The target is hydroxysteroid dehydrogenase-like protein 2 from Bacteroidota, or possibly one domain of it: MNVREFLMDLPSKISPEAIEGKESLFHFLISGEEGGNFTARIKDGKAEVIEGLEDEPKCVIKTSDSVFSKILSGKQNPQMAVFTGKLKISNLSEMMKFAKVLGLM

The starting binder is an antibody Fv with a heavy chain (HC) and a light chain (LC): VH: EVQLVESGAEVKKPGSSVKVSCKASGYTFDIYFDHWVRQAPGQGLEWMGGIAPFFGKTYYAQKFQGRVTITADESTSTAYMELSSLRSEDTAVYYCARFYNTLEEVNFVWGQGTTVTVSS VL: QSALTQPASVSGSLGQSVTISCTGTSSDFGDFSFVSWYQQHPGKAPNLMIYETTRSSGVSNRFSGSKSGNTASLTISGLQAEDEADYYCSSLAEGFKIVFGGGTKLTVL

The site centers on a helical stretch of the target that displays Q79, M80, V82, F83 and T84. Nearby, the target offers more nonpolar surface at V60, I89 and L92, along with the lysines K62, K70, K75, K86 and K88. Numbering runs sequentially along each chain and follows no antibody scheme.

All structures and outcomes here come from computation, not from measurement. Each trial changes the best design so far, the incumbent, and is compared with it.

Trial 1 changes F to L at HC position 99 and G to Y at LC position 95. HC F99 rests against target F83 and T84, while LC G95 has no steady contact. The variant is predicted to underperform the incumbent, so the starting design stays. HC L99 only grazes target F83, and LC Y95 finds no partner. Leucine probably gives up packing without offering another interaction in return.

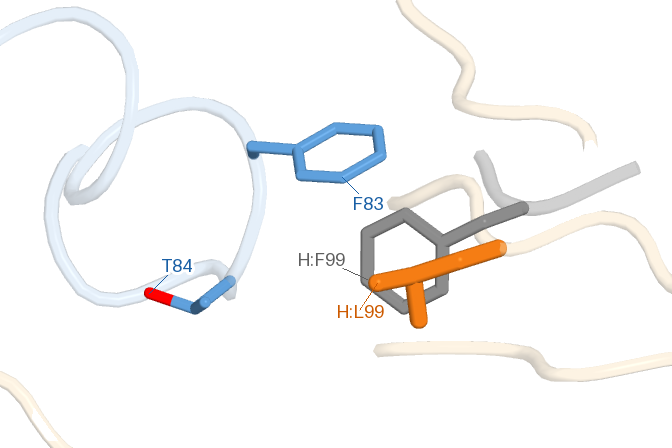
F to L at HC position 99 beside target F83 and T84, with the old side chain gray, the new one orange and target residues blue. Dashes in these pictures mark polar contacts in a single prediction; the text goes by what most predictions agree on, which may be fewer bonds.

Trial 2 changes F to L at HC position 33, which lies against target F83, and E to M at LC position 94, which brushes target M80. Given this pair, the model expects diminished binding. The variant has no reliable pose, so the idea that target F83 needs its aromatic neighbor remains a guess.

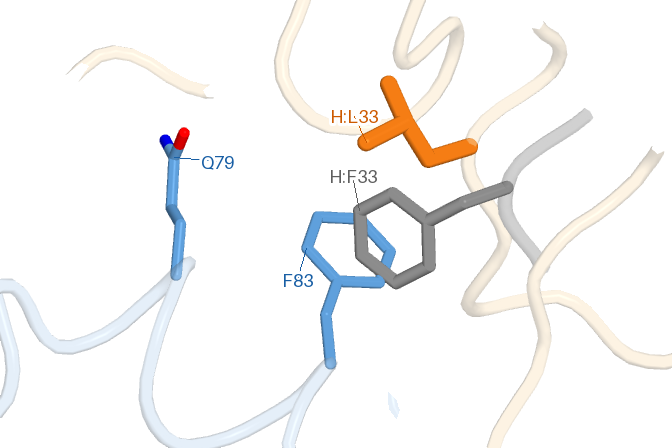
F to L at HC position 33, with target Q79 and F83.

Trial 3 combines F to L at HC position 99 with L to T at HC position 103. In this third HC loop, the phenylalanine covers target F83 and T84, and the leucine covers target V60, K88 and S90. Here is the call: predicted binding is sharply down. The complex cannot be modelled with confidence. The drop exceeds that of trial 1, suggesting that a small, polar threonine is a poor substitute for HC L103.

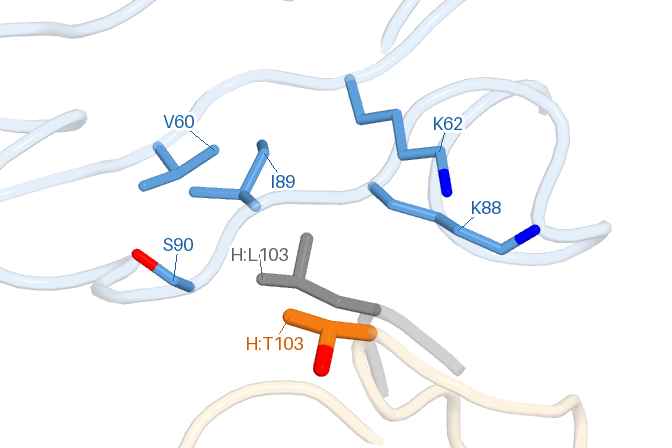
L to T at HC position 103, laid onto the earlier design's pose, with target V60, K62, K88, I89 and S90.

Trial 4 changes F to M at HC position 54 and V to Q at HC position 106. HC F54 touches target L92 and M96, while HC V106 has no lasting contact. Computed affinity turns out higher, and both changes enter the incumbent.

HC M54 keeps the contact with target L92, and HC Q106 hydrogen bonds to target K88. Elsewhere, HC T102 gains a backbone hydrogen bond with target K88, and LC Y51 bonds to the backbone of target T84. The added polar contacts or the flexible methionine could be responsible, but this trial cannot separate them.

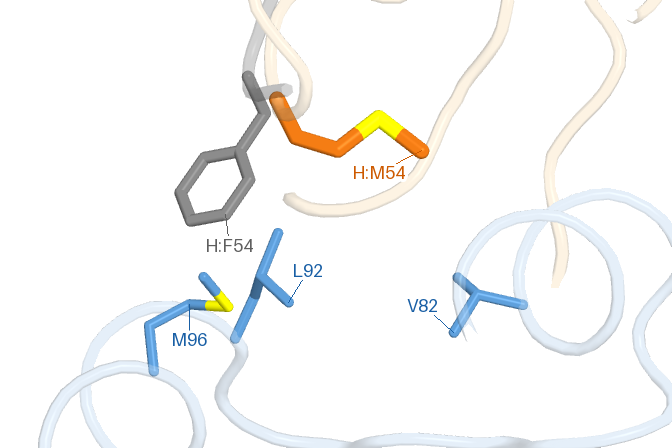
F to M at HC position 54, with target V82, L92 and M96.

Trial 5 changes F to A at LC position 34 and A to P at LC position 93. LC F34 leans on target T84 and K86, and LC A93 skims target M80. The model says this variant should bind more avidly than the incumbent, which it replaces.

LC A34 and LC P93 make only light contact, but LC D31 gains a salt bridge to target K70, LC S33 a backbone hydrogen bond with target K86, and HC F33 a contact with target V82. Hydrogen bonds from HC N101 to target V82 and from HC T102 to target K88 are lost. Removing bulk, stiffening a loop with proline, or both may let the LC settle better.

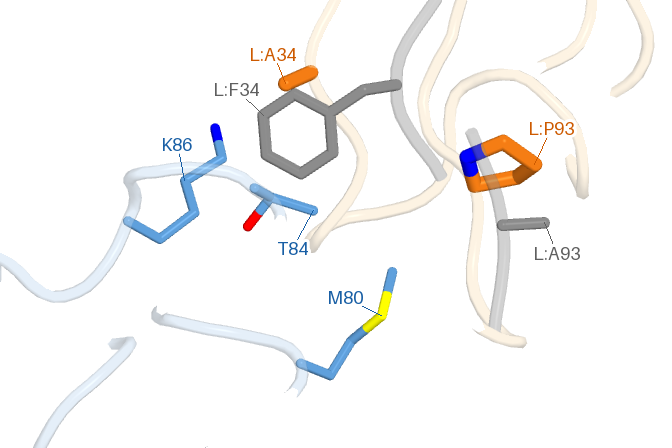
F to A at LC position 34 and A to P at LC position 93, with target M80, T84 and K86.

Trial 6 changes N to E at HC position 101 and E to Q at LC position 52. HC N101 hydrogen bonds to target K88, and LC E52 forms a salt bridge with target K86. Let's talk about the prediction: this pair hurts binding badly. No trustworthy pose emerges. Glutamine cannot keep the salt bridge, and the longer, charged glutamate may not fit where asparagine does, even near a lysine.

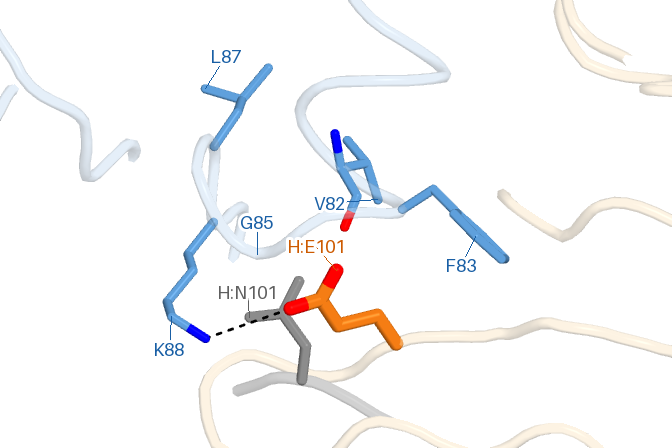
N to E at HC position 101, with target V82, F83, G85, L87 and K88.

Trial 7 changes F to E at LC position 32, where the ring lies along target K70 and Q76. The variant is predicted to match the incumbent and is not carried forward. LC E32 still touches target Q76. Target K86 gains a backbone hydrogen bond with LC D31 but loses its salt bridge to LC E52. The ring appears dispensable at this polar patch.

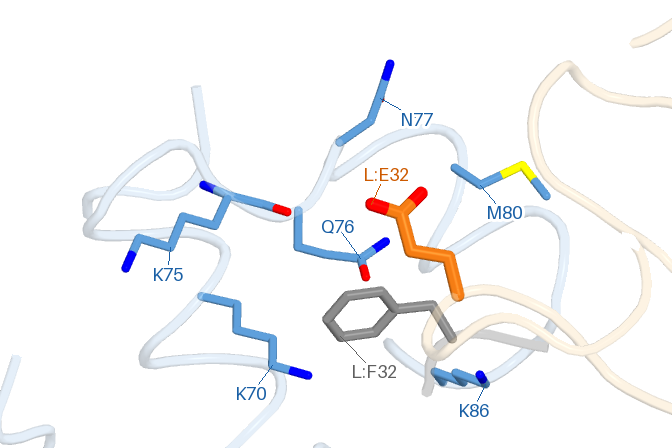
F to E at LC position 32, with target K70, K75, Q76 and K86.

Trial 8 changes L to Q at LC position 92 and F to I at LC position 96. LC L92 contacts target F83 and T84, and LC F96 contacts target Q79, M80 and F83. Given these changes, the model expects essentially unaltered binding, and the incumbent stays.

LC Q92 retains target T84, and LC I96 retains target M80 and F83. Target F83 also loses HC H35 but picks up HC A52, HC M54 and HC F55, so repacking around its ring may offset the losses.

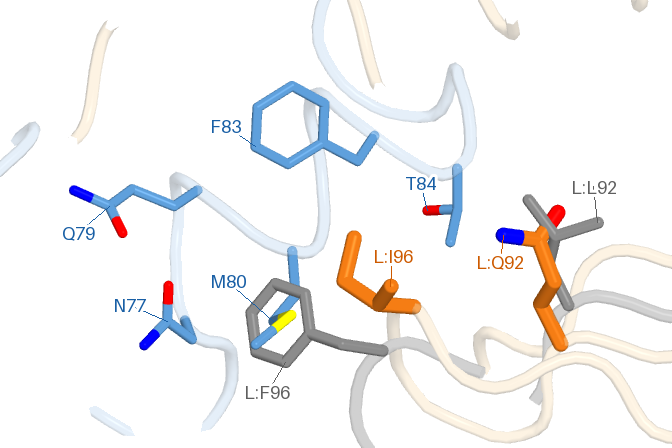
F to I at LC position 96 and L to Q at LC position 92, with target Q79, M80, F83 and T84.

Trial 9 changes F to T at HC position 55 and F to Y at LC position 32. HC F55 sits on target Q79 and V82, and LC F32 on target K70 and Q76. The model's call is that binding is down.

LC Y32 adds packing and a hydrogen bond at target K75, but HC T55 loses hold of the target. The HC K57 bond to target Q79 and the LC E52 salt bridge also disappear. Losing the HC ring plausibly costs more than the tyrosine returns.

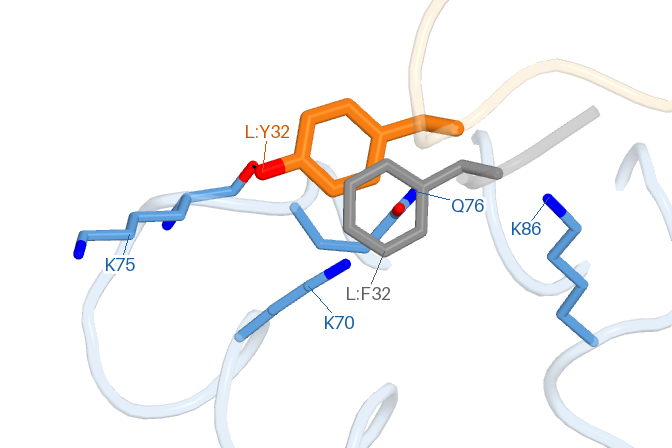
F to Y at LC position 32, with target K70, K75, Q76 and K86.

Trial 10 changes L to N at HC position 103 and D to Y at LC position 31. HC L103 nestles against target V60, K88 and S90, while LC D31 pairs with the charge of target K70. Predicted affinity turns out far lower. There is no dependable pose to inspect. As in trial 3, a polar residue at HC position 103 is a suspect, though removing the LC charge may contribute.

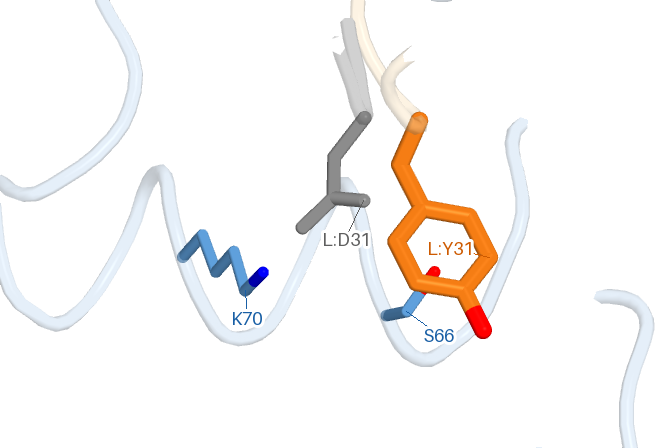
D to Y at LC position 31, laid onto the earlier design's pose, with target S66 and K70.

Trial 11 changes F to Q at HC position 99 and L to T at LC position 92. In the incumbent, HC F99 touches target T84, and LC L92 touches target F83 and T84. This variant is expected to bind more avidly, and it becomes the incumbent.

Both new residues contact target F83, and HC Q99 also hydrogen bonds to its backbone. HC D30 gains packing against target L92, while HC Q106 loses its bond to target K88. The glutamine amide supplies an interaction that the leucine of trial 1 cannot, which may explain the difference, although LC T92 could share the credit.

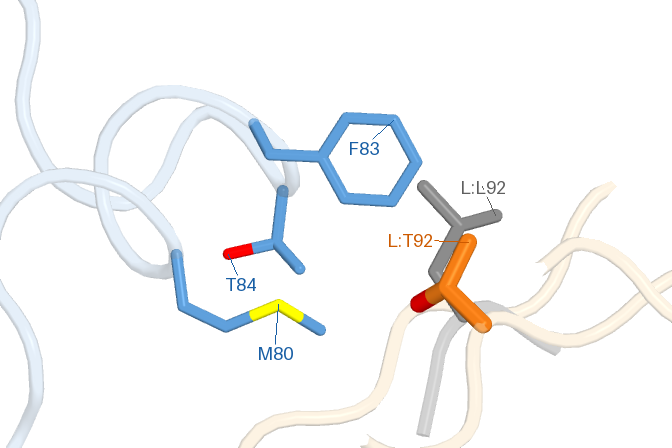
L to T at LC position 92, with target M80, F83 and T84.

Trial 12 changes K to I at HC position 57, which hydrogen bonds to target Q79, and F to G at LC position 32, which touches target Q76. As for modelled binding, the pair makes little difference and is not kept. HC I57 only brushes target Q79, but LC G32 makes a backbone hydrogen bond with target T84, and HC F55 reaches target L92. The gains and losses may cancel.

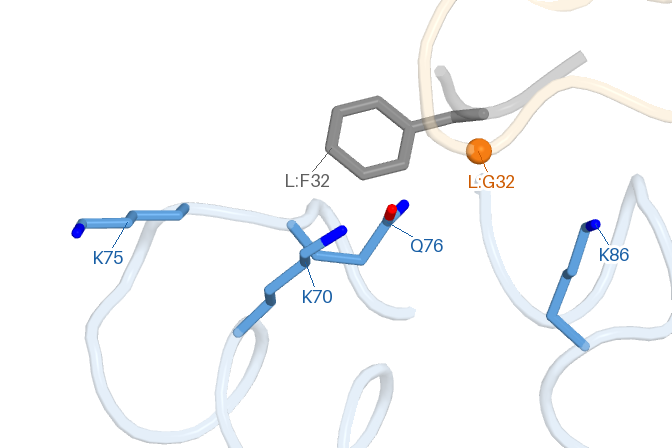
F to G at LC position 32, with target K70, K75, Q76 and K86.

Trial 13 changes F to L at HC position 55 and D to S at LC position 31. HC F55 covers target Q79 and V82, and LC D31 now has a backbone hydrogen bond with target K86. The variant is predicted to underperform the incumbent by a wide margin.

HC L55 touches target Q79 and F83, and LC S31 hydrogen bonds to target K70. Despite some new packing elsewhere, HC D30 loses its hold on target L92, and HC F33 leaves target V82. Together with trial 9, this suggests that HC F55 helps seat the neighboring loops, though neither trial isolates it.

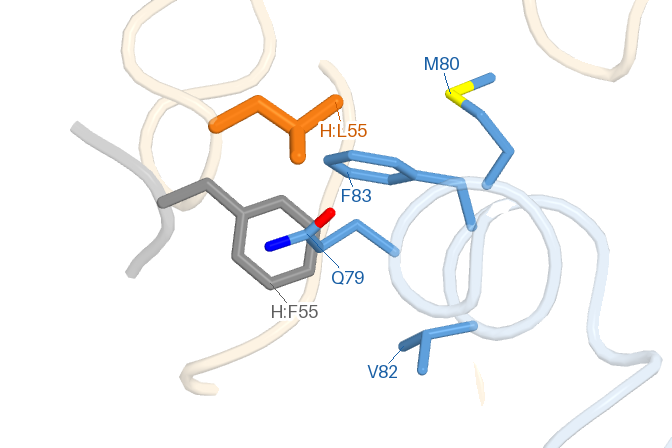
F to L at HC position 55, with target Q79, M80, V82 and F83.

Trial 14 changes Q to V at HC position 106, restoring the starting residue. HC Q106 currently rests on target K88 without a hydrogen bond. Computed affinity turns out higher, and the valine joins the incumbent.

HC V106 only grazes target T84 and G85, so the benefit is probably indirect. HC N101 gains a bond to the backbone of target F83, HC L103 reaches target I89, and HC I31 meets target V82, although some other contacts lapse. A change that arrives as half of a pair is worth retesting alone once its surroundings have shifted.

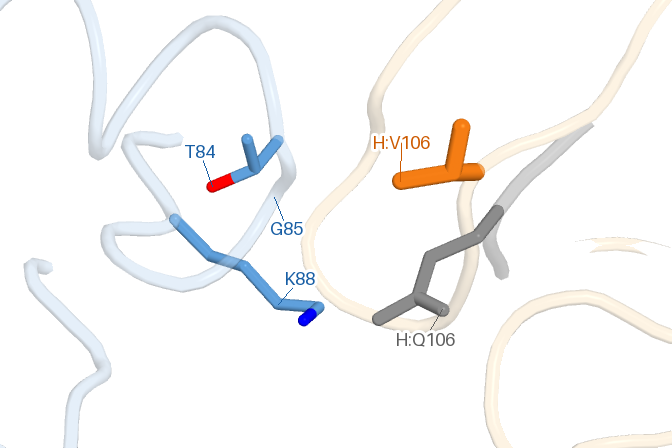
Q to V at HC position 106, with target T84, G85 and K88.

Trial 15 changes F to Y at LC position 96, whose ring spans target Q79, M80 and F83. By prediction, the variant should bind about as avidly as the incumbent, which stays. LC Y96 preserves that packing and adds a hydrogen bond to target Q79. Such a bond may merely replace those that both groups would make with water.

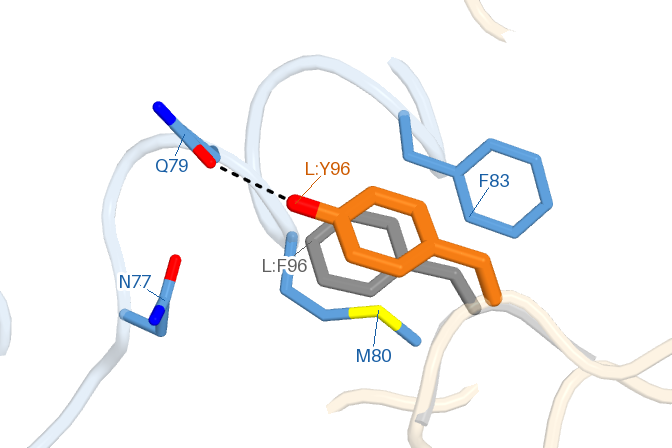
F to Y at LC position 96, with target N77, Q79, M80 and F83.

Trial 16 changes L to I at HC position 103 and D to L at LC position 31. HC L103 covers target V60, K88, I89 and S90, while LC D31 now just skims target K70 and K86. Turning to predicted binding, the pair leaves it about the same and is set aside. HC I103 keeps the same partners, and LC L31 meets target V67 and K70. Unlike threonine or asparagine, isoleucine preserves the nonpolar bulk that the HC position seems to need.

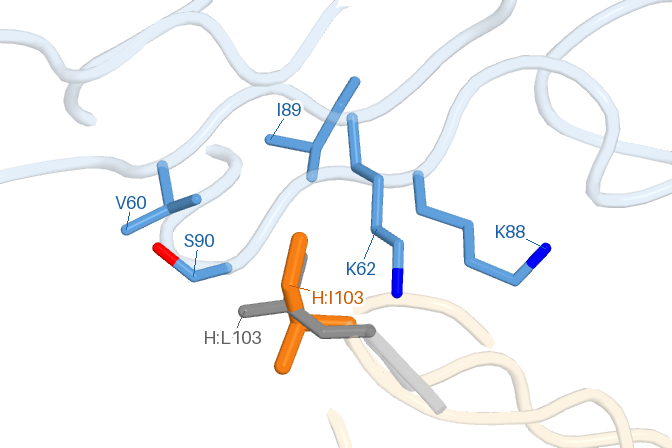
L to I at HC position 103, with target V60, K62, K88, I89 and S90.

Trial 17 changes P to F at LC position 93, which lightly touches target M80. The variant is predicted to match the incumbent, so the proline remains. LC F93 makes the same marginal contact, while LC I98 gains one with target F83. The larger side chain apparently finds little extra surface to cover.

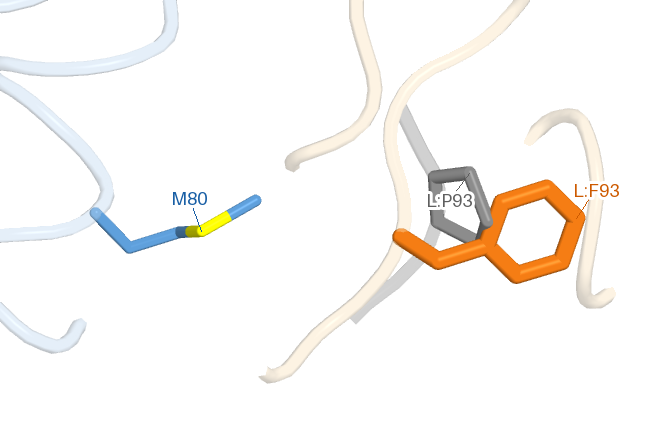
P to F at LC position 93, with target M80.

Trial 18 changes M to F at HC position 54 and F to Y at HC position 55. HC M54 touches target L92, and HC F55 touches target Q79 and V82. Given both changes, the model expects diminished binding.

HC F54 still meets target L92, but HC Y55 keeps only target Q79. A new salt bridge between HC E104 and target K62 does not make up the difference. The hydroxyl may be unwelcome near target V82, or the adjacent rings may crowd each other.

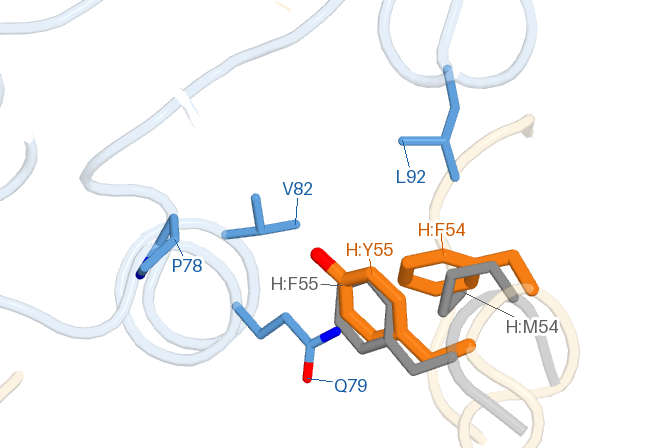
F to Y at HC position 55 and M to F at HC position 54, with target P78, Q79, V82 and L92.

The best design overall comes from trial 14 and is predicted to bind far better than the start. It differs from the start by carrying HC M54, HC Q99, LC A34, LC T92 and LC P93.

Its sequence is: VH: EVQLVESGAEVKKPGSSVKVSCKASGYTFDIYFDHWVRQAPGQGLEWMGGIAPMFGKTYYAQKFQGRVTITADESTSTAYMELSSLRSEDTAVYYCARQYNTLEEVNFVWGQGTTVTVSS VL: QSALTQPASVSGSLGQSVTISCTGTSSDFGDFSAVSWYQQHPGKAPNLMIYETTRSSGVSNRFSGSKSGNTASLTISGLQAEDEADYYCSSTPEGFKIVFGGGTKLTVL

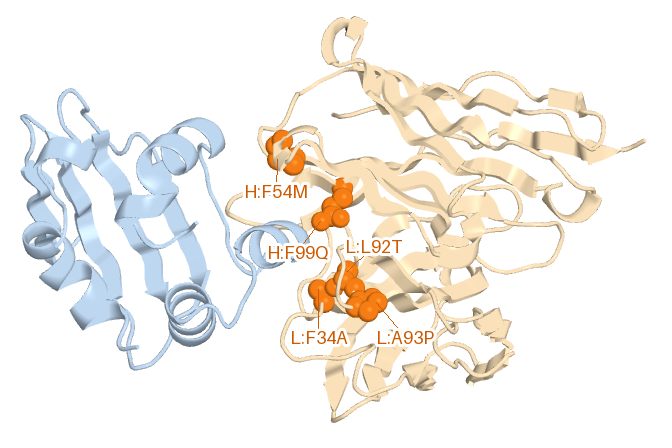
The whole final complex, with the target pale blue, the binder pale orange and the side chains that differ from the start as orange spheres.

Against this target, the predictions favor surrounding target F83 with HC F33, HC H35, LC T92 and LC F96, while the neutral amides of HC Q99 and HC N101 hydrogen bond to the target backbone at V82 and F83. They favor leucine or isoleucine at HC position 103, over target V60 and I89, and phenylalanine at HC position 55, over target Q79 and V82. The best design also has HC M54 against target L92, a small residue at LC position 34 and the acidic LC E52 facing target K86, though all the tested preferences just named rest mostly on paired changes. Valine at HC position 106, tested alone in this setting, is favored over glutamine.

LC positions 32, 93 and 96 appear to tolerate some variety, and an extra hydrogen bond or a larger ring there does not by itself raise predicted affinity. The predictions disfavor variants that put a polar residue at HC position 103, replace HC F55, put leucine at HC position 33 or 99, or combine a negative charge at HC position 101 with the loss of one at LC position 52.